Reading a minibinder's interface with an RGS domain

A phenylalanine sits in a loop between helices of the target, an RGS domain-containing protein from Anura, the frogs and toads. The binder is a 90-residue minibinder that meets the surrounding surface with two helices.

Target sequence: MAFVCTRAKELHASIVTLLHKVELERSFVTSVWYRRKFKTSASQKDILRWNESFSQLLRNKEGRCTFHTFLQSEFSEENLEFWEACEEYKCTRSEKSLPIKAQGIFQKFLKIGAPKEVNIDHQTRDLTYQQMSHPSKSCFDVAQEQARILMEKDSYPRFLKSTVYKELLRQSSLRTVKLCLTRGES

Starting binder sequence: SARERRFFLNHRLKRYRKILPALLRLLPEDREALREARRRGGRSGAAEARRLEARIALVERYIRELKELIADMERQDRELAAEIAREEAQ

Here is the predicted structure of the unmutated complex.
């Protein structure tokens, strides 16, 4: 464990807090939009389940939306977006559309300098690139798992300690009975 | 492993490289607001000027510290790359 890691964590938290504060001061639209981001229809039981495992968070649509909001505040939302794109890709029904969809994912997320470039090692990027002319449904599985592990070990622990998660849990306890009844309890 | 450490280092480095421009973008508006507060003067203008001076100084300090952190992490990345290369040469 390096001293740089501890200093980096403290500096990162301070800077993100400052950026958020300034953004709220400068923009009425941003402040209204920010308040809406703390709004979810997820039940208290669902929100607590997100804390049980990263898999539970990823299985739940409201969980992914909430986590995406958190990742945006940390400038790392591309990791979840890539993971979701890979899930959709694997559900593709037409084998003929796989090359076009695969090329789109590679250009957006995996190519060096891509607009939403995710963090994968060179070996994984090279192996994935070799498949782009004749991609299988599994061609992104290794890269997708690297993105999942990255989020699970890095972003997910911070999400559970975040104001976003804590405030959602608090608000859900204030409205849980009514929301749970409307969401699917008869 | 050195490969695993490098993987997470690169993720943090990419994130910090995105934060730096966001910090830099704060300064022009705060500096203009500071000039306006100084022109207005009075008790409220002086109070606003002090607040903006403090924030500009804080942002400038964060920019310096973040640049130093990025440079150090880039050095660590090169050291890890060399370590991985030595291991693979075996």
């Amino acid at each position: 464990m390096a001293f740089v890691c501890t200093r980096a964590k403290e500096l990162h938290a301070s800077i993100v807090t400052l950026l958020h504060k300034v953004e709220l001061e400068r923009s009425f639209v941003t402040s209204v939009w920010y308040r809406r981001k703390f709004k979810t229809s997820a039940s208290q039981k669902d929100i607590l389940r997100w804390n049980e495992s990263f898999s539970q968070l990823l299985r739940n649509k409201e969980g992914r939306c909430t986590f995406h909001t958190f990742l945006q505040s940390e400038f790392s939302e591309e990791n979840l977006e890539f993971w979701e794109a890979c899930e959709e890709y694997k559900c593709t029904r037409s084998e003929k559309s796989l090359p076009i969809k695969a090329q789109g994912i590679f250009q957006k997320f995996l190519k060096i300098g891509a607009p939403k470039e995710v963090n994968i090692d060179h070996q994984t990027r090279d192996l994935t690139y070799q498949q782009m002319s004749h991609p299988s449904k599994s061609c992104f599985d290794v890269a997708q798992e690297q993105a999942r592990i990255l989020m699970e070990k890095d972003s997910y622990p911070r999400f559970l300690k975040s104001t976003v998660y804590k405030e959602l849990l608090r608000q859900s306890s204030l409205r849980t009975v009514k929301l749970c009844l409307t969401r699917g309890e008869s | 492993s050195a490969r695993e450490r490098r993987f997470f280092l690169n993720h943090r480095l990419k994130r910090y490289r995105k934060i730096l421009p966001a910090l830099l973008r704060l300064l022009p508006e705060d500096r203009e607001a500071l000039r306006e507060a100084r022109r207005r003067g009075g008790r409220s203008g002086a109070a606003e000027a002090r607040r903006l001076e403090a924030r500009i100084a804080l942002v400038e300090r964060y920019i310096r510290e973040l640049k130093e952190l990025i440079a150090d992490m880039e050095r660590q990345d090169r050291e890890l790359a060399a370590e991985i290369a030595r291991e693979e040469a075996q």

Every structure here is predicted, and every binding outcome is inferred from those structures rather than measured. Each round edits the parent, meaning the best binder so far, and only an improvement replaces it.

Round 1. What does E29R, a charge reversal on the binder's first helix, do?

Result: The predicted effect is negative, and the parent stays. Binder Glu29 forms a salt bridge with target Arg26. Arginine still lies against that residue but brings like charges together, which probably explains the loss. Binder Leu26 also loses its backbone hydrogen bond to target Arg26.

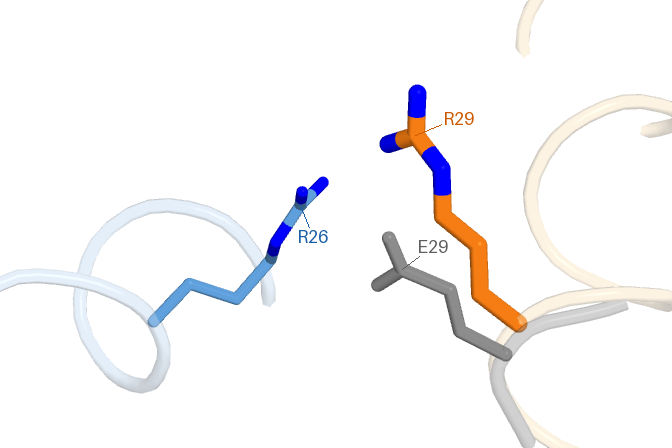
E29R beside target Arg26, with the old side chain in gray, the new one in orange and the target in blue. These views use one predicted model apiece and draw its polar contacts as dashes; only those that persist from model to model count as bonds in the text.

Round 2. How do F7W and K18M fare together on the first helix?

Result: The pair is predicted to bind more weakly and is dropped. Tryptophan keeps most contacts of binder Phe7, trading target Ile120 for Ile149 and adding a hydrogen bond to the backbone of target Asn119. Methionine still touches the loop phenylalanine, target Phe75, but lacks lysine's hydrogen bond to that backbone and its salt bridge with target Glu78. Those polar losses are a plausible cause, though either edit could be responsible.

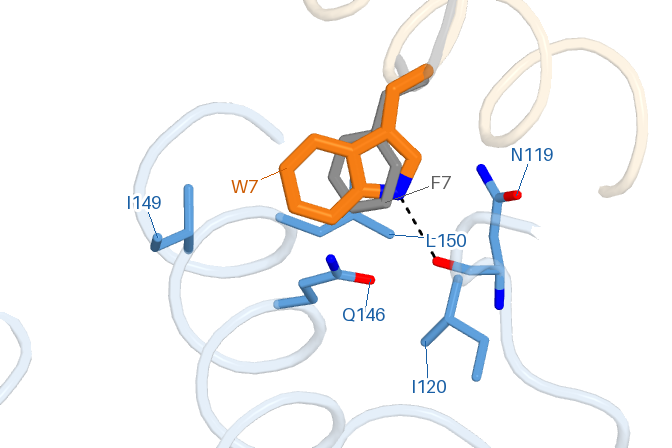
F7W among target Asn119, Ile120, Gln146, Ile149 and Leu150.

Round 3. What follows from V59M and Y62S on the second helix?

Result: By the model, this variant is far less likely to bind, so the parent stands. Binder Tyr62 spreads across target Leu11, Ser14, Ile15 and Leu18, while binder Val59 only grazes Leu18. The variant cannot be placed reliably on the target, leaving its contacts unknown. Serine is probably too small and polar to cover this patch, but methionine may contribute too.

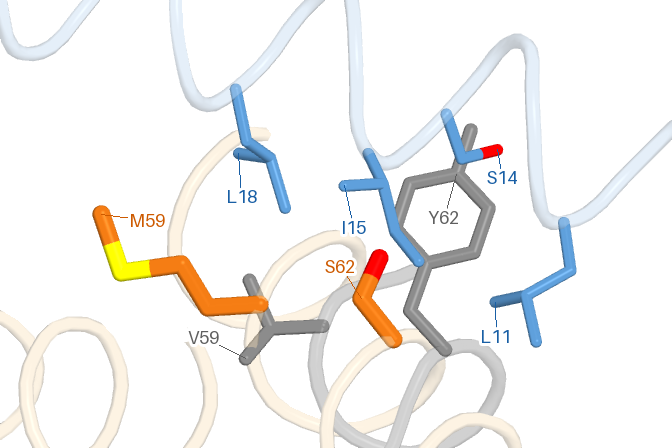
Y62S and V59M near target Leu11, Ser14, Ile15 and Leu18.

Round 4. One helical turn along, what does L66Y do?

Result: Predicted binding weakens, and leucine stays. Binder Leu66 rests on target Leu11. Tyrosine also reaches target Ile15 and hydrogen-bonds to His12, but binder Glu65 loses touch with Leu11. The larger ring may disturb neighbouring packing, so added contacts need not mean a better fit.

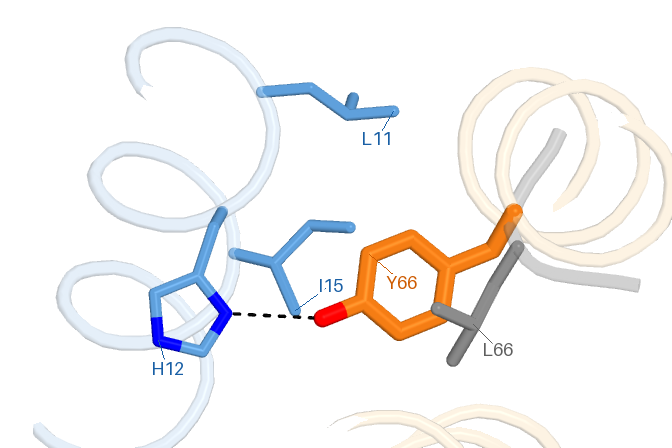
L66Y beside target Leu11, His12 and Ile15.

Round 5. What happens when E65Q removes a charge next door?

Result: Predicted binding is about unchanged, and the parent is kept. Glutamate and glutamine both lie against target Leu11, suggesting that their similar shape matters more here than the charge.

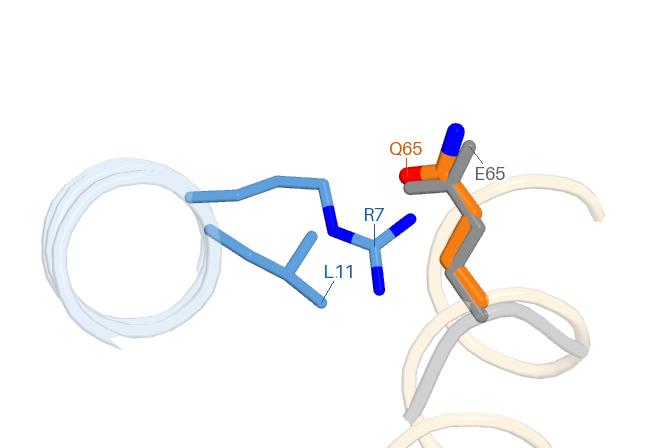
E65Q near target Arg7 and Leu11.

Round 6. Back on the first helix, what comes of Y16R with L26F?

Result: Together they have a negative predicted effect, and neither is kept. Binder Tyr16 sits against target Ala8 and His12, which arginine only brushes. Phenylalanine keeps leucine's contacts with target Leu19 and Val22 and extends over Glu23 and Arg26, but the backbone hydrogen bond to Arg26 disappears. This round cannot separate the two edits.

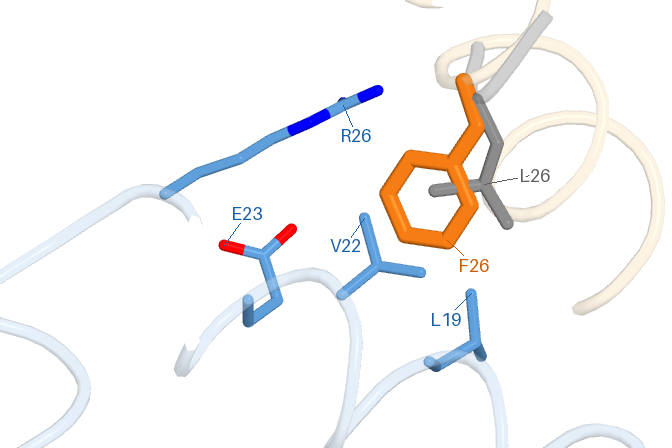
L26F among target Leu19, Val22, Glu23 and Arg26.

Round 7. How do the adjacent first-helix edits H11N and R12T turn out?

Result: The variant is predicted to bind more tightly and becomes the parent. Like histidine, binder Asn11 touches target Asn119 and Leu150 and hydrogen-bonds to Asp154. Binder Arg12 has no steady partner, whereas threonine meets target Val4. The more compact polar residue, the new nonpolar contact or both may help.

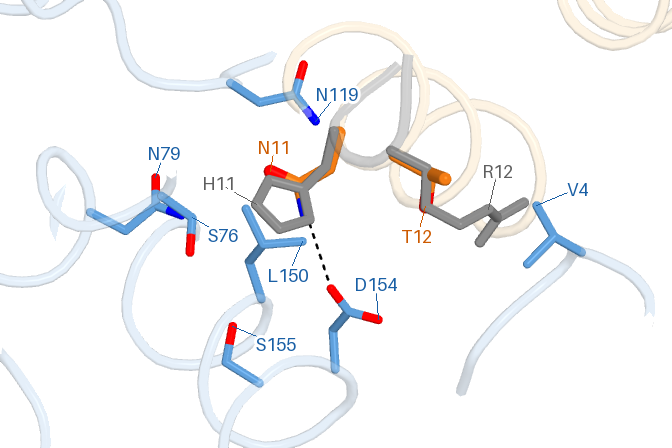
H11N and R12T with target residues including Val4, Asn119, Leu150 and Asp154.

Round 8. On the same helix, what about R5V with N11T?

Result: The predicted effect is strongly negative, and both edits are dropped. Binder position 5 only skims the start of the target chain with either residue. Thr11 keeps contact with target Leu150 but hydrogen-bonds to Asn119 in place of Asp154. Binder Phe7 trades target Gln146 for Ile120, and binder Arg15 loses a hydrogen bond to target His12. Branched threonine may fit this polar cluster poorly, although its effect is not isolated.

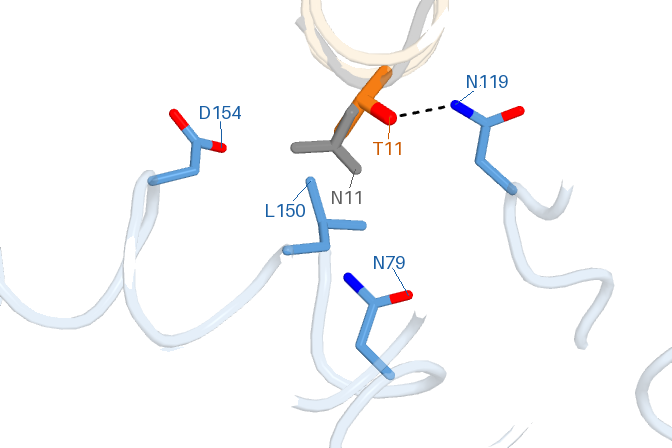
N11T among target Asn79, Asn119, Leu150 and Asp154.

Round 9. What does L69A do on the second helix?

Result: The model makes binding less likely, so the parent holds. Binder Leu69 contacts target Ala8, while alanine only grazes target Leu11 and seems too short to fill the space. Binder Arg15 again loses its hydrogen bond to target His12.

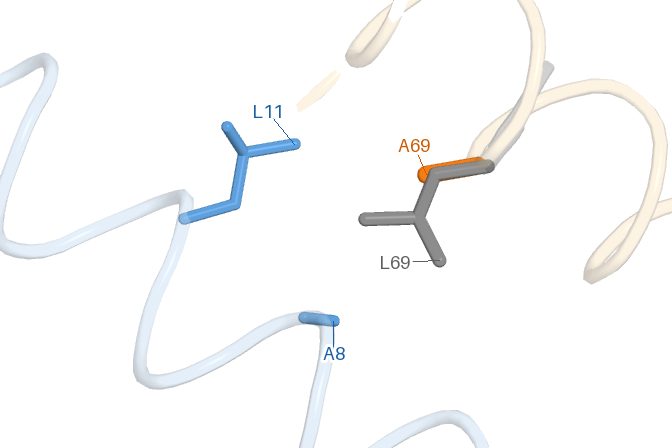
L69A near target Ala8 and Leu11.

Round 10. How does K18Y fare opposite the target's loop phenylalanine?

Result: It is predicted to bind much more weakly, and lysine stays. Tyrosine hardly meets target Phe75 and loses both the hydrogen bond to its backbone and the salt bridge to target Glu78. Binder Arg15, Tyr16 and Ile19 lose contacts too. Together with the methionine variant, this suggests that the site favors lysine's flexible stem and charged tip.

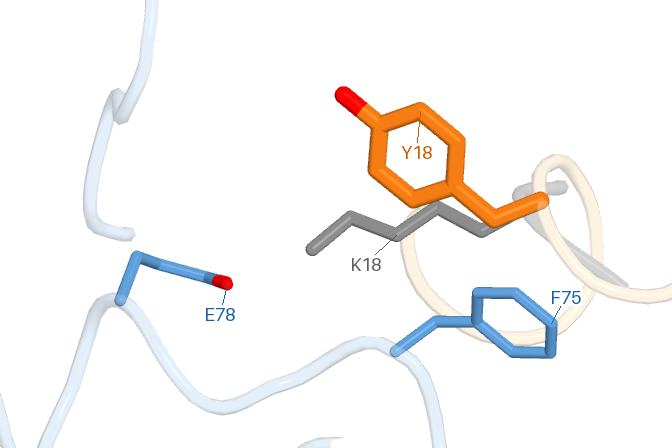
K18Y beside target Phe75 and Glu78.

Round 11. Returning to the second helix, what does L69V do?

Result: The predicted effect is positive, and valine joins the parent. It keeps leucine's contact with target Ala8, while binder Ile19 gains contact with target His12. Given the alanine result, valine may be just large enough to reach while letting the helices settle more comfortably than leucine does.

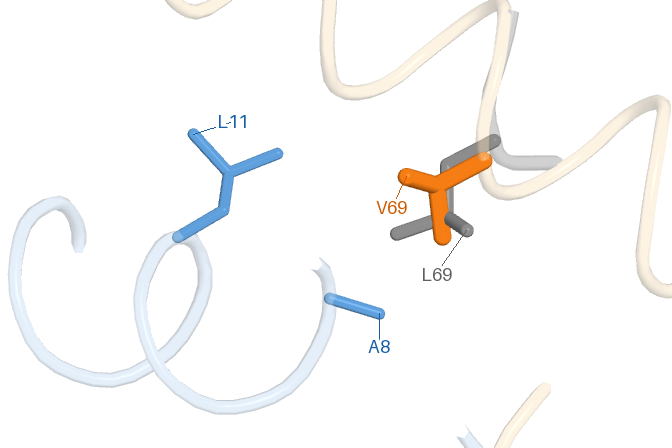
L69V near target Ala8 and Leu11.

Round 12. What happens with F8R, early in the first helix?

Result: Binding is far less likely by the model, and the edit is discarded. Binder Phe8 lies on target Leu150 and Lys153. Arginine finds no lasting contact, and binder Phe7 loses target Gln146 and Leu150. A positive charge probably suits neither the oily leucine nor the like-charged lysine.

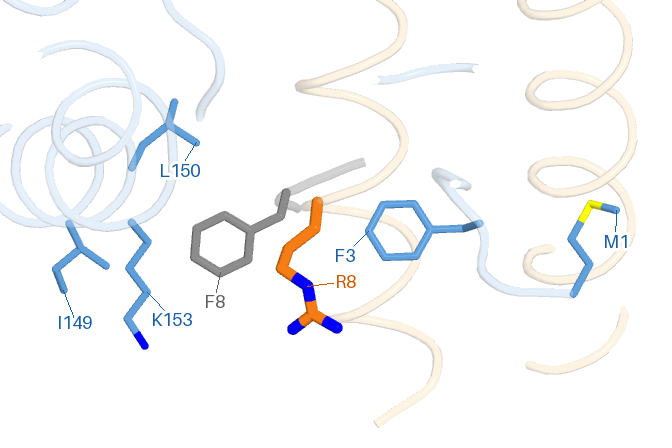
F8R with target Met1, Phe3, Ile149, Leu150 and Lys153.

Round 13. What does L26F do on its own?

Result: Modelled binding is weaker, so leucine remains. Both side chains contact target Leu19 and Val22, so the contacts do not explain the difference. The result suggests that L26F contributes to the outcome of round 6, without clearing Y16R.

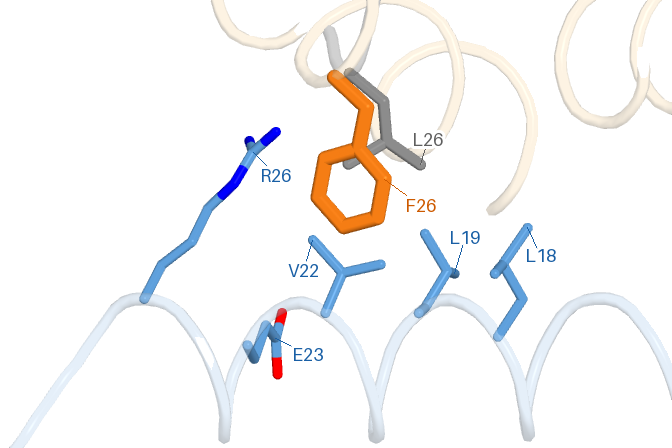
L26F among target Leu18, Leu19, Val22, Glu23 and Arg26.

Round 14. How does A46S on the second helix turn out?

Result: The predicted effect is roughly neutral, and the parent is unchanged. Neither alanine nor serine has a steady target contact here, which probably explains the indifference.

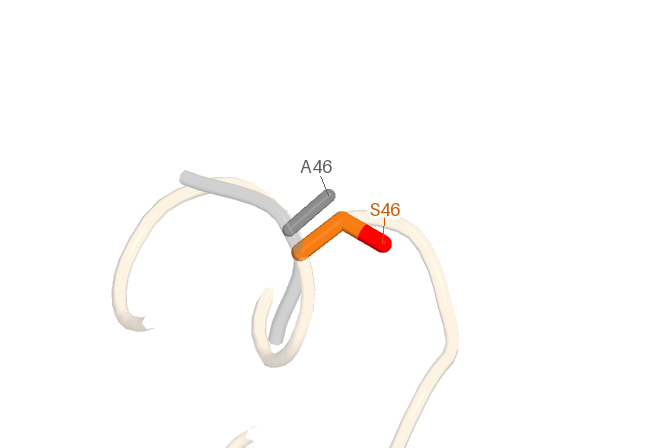
A46S, with no target residue close enough to be drawn.

Round 15. What comes of E65Y, also on the second helix?

Result: Predicted binding is much weaker, and glutamate stays. Tyrosine still touches target Leu11, but binder Leu66 loses target Ile15, and binder Arg15 loses its hydrogen bond to target His12 while gaining contact with Ser76. Since uncharged glutamine is tolerated, bulk is a likelier cause than the missing charge.

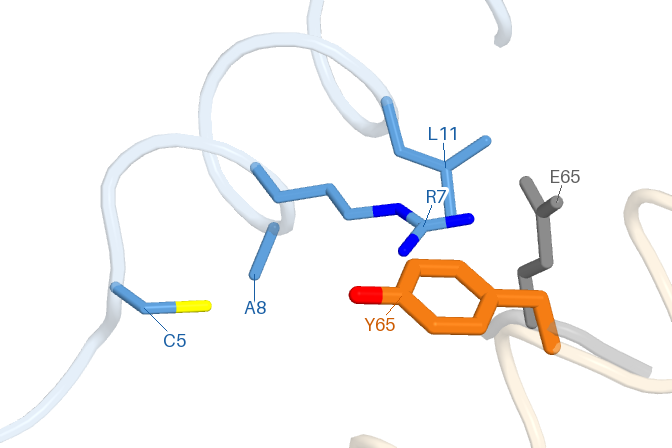
E65Y near target Cys5, Arg7, Ala8 and Leu11.

Round 16. What does I19A do in the middle of the first helix?

Result: The variant is predicted to bind more tightly and becomes the parent. Binder Ile19 touches target His12, Ile15 and Phe75, whereas alanine keeps only Phe75. Elsewhere, binder Gln76 now lies against target Phe3 and hydrogen-bonds to its backbone. Binder Arg15 trades target His12 and Glu74 for Ser76, and binder Asn11 loses its hydrogen bond to target Asp154. The smaller side chain may let the whole binder reseat, though these mixed changes do not settle the cause.

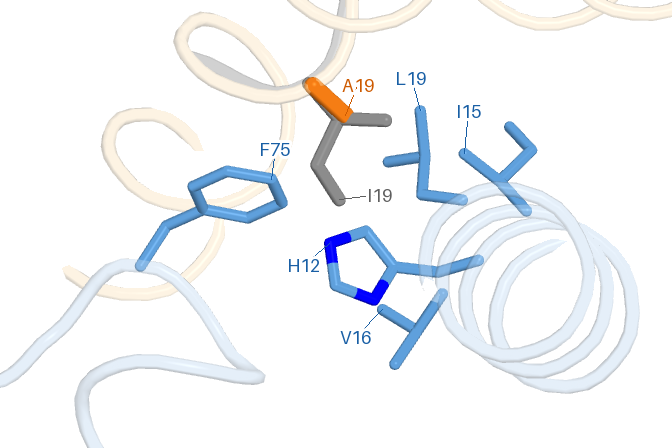
I19A among target His12, Ile15, Val16, Leu19 and Phe75.

The best design of the series carries H11N, R12T, I19A and L69V. By the model, it is far more likely to bind than the start, and its interface is predicted with confidence.

Final binder sequence: SARERRFFLNNTLKRYRKALPALLRLLPEDREALREARRRGGRSGAAEARRLEARIALVERYIRELKEVIADMERQDRELAAEIAREEAQ

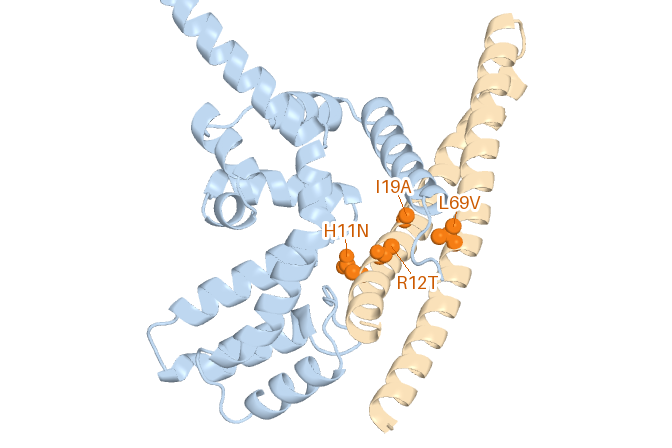
The final complex, with the target in pale blue, the binder in pale orange and the side chains that differ from the start as orange spheres.

So what does this target want? On the binder's first helix, the predictions favor phenylalanines at 7 and 8 over target Leu150, and Lys18 linking target Phe75 to Glu78. They favor Asn11 with Thr12, a small alanine at 19, and leucine at 26 against target Leu19 and Val22. An acidic residue at 29 suits target Arg26.

On the second helix, they favor keeping Tyr62 across target Leu11, Ile15 and Leu18, with glutamate or glutamine at 65, leucine at 66 and a mid-sized valine at 69 against target Ala8. They disfavor arginine at binder positions 8 and 29, tyrosine at 18, 65 and 66, phenylalanine at 26, and trimming position 69 all the way to alanine.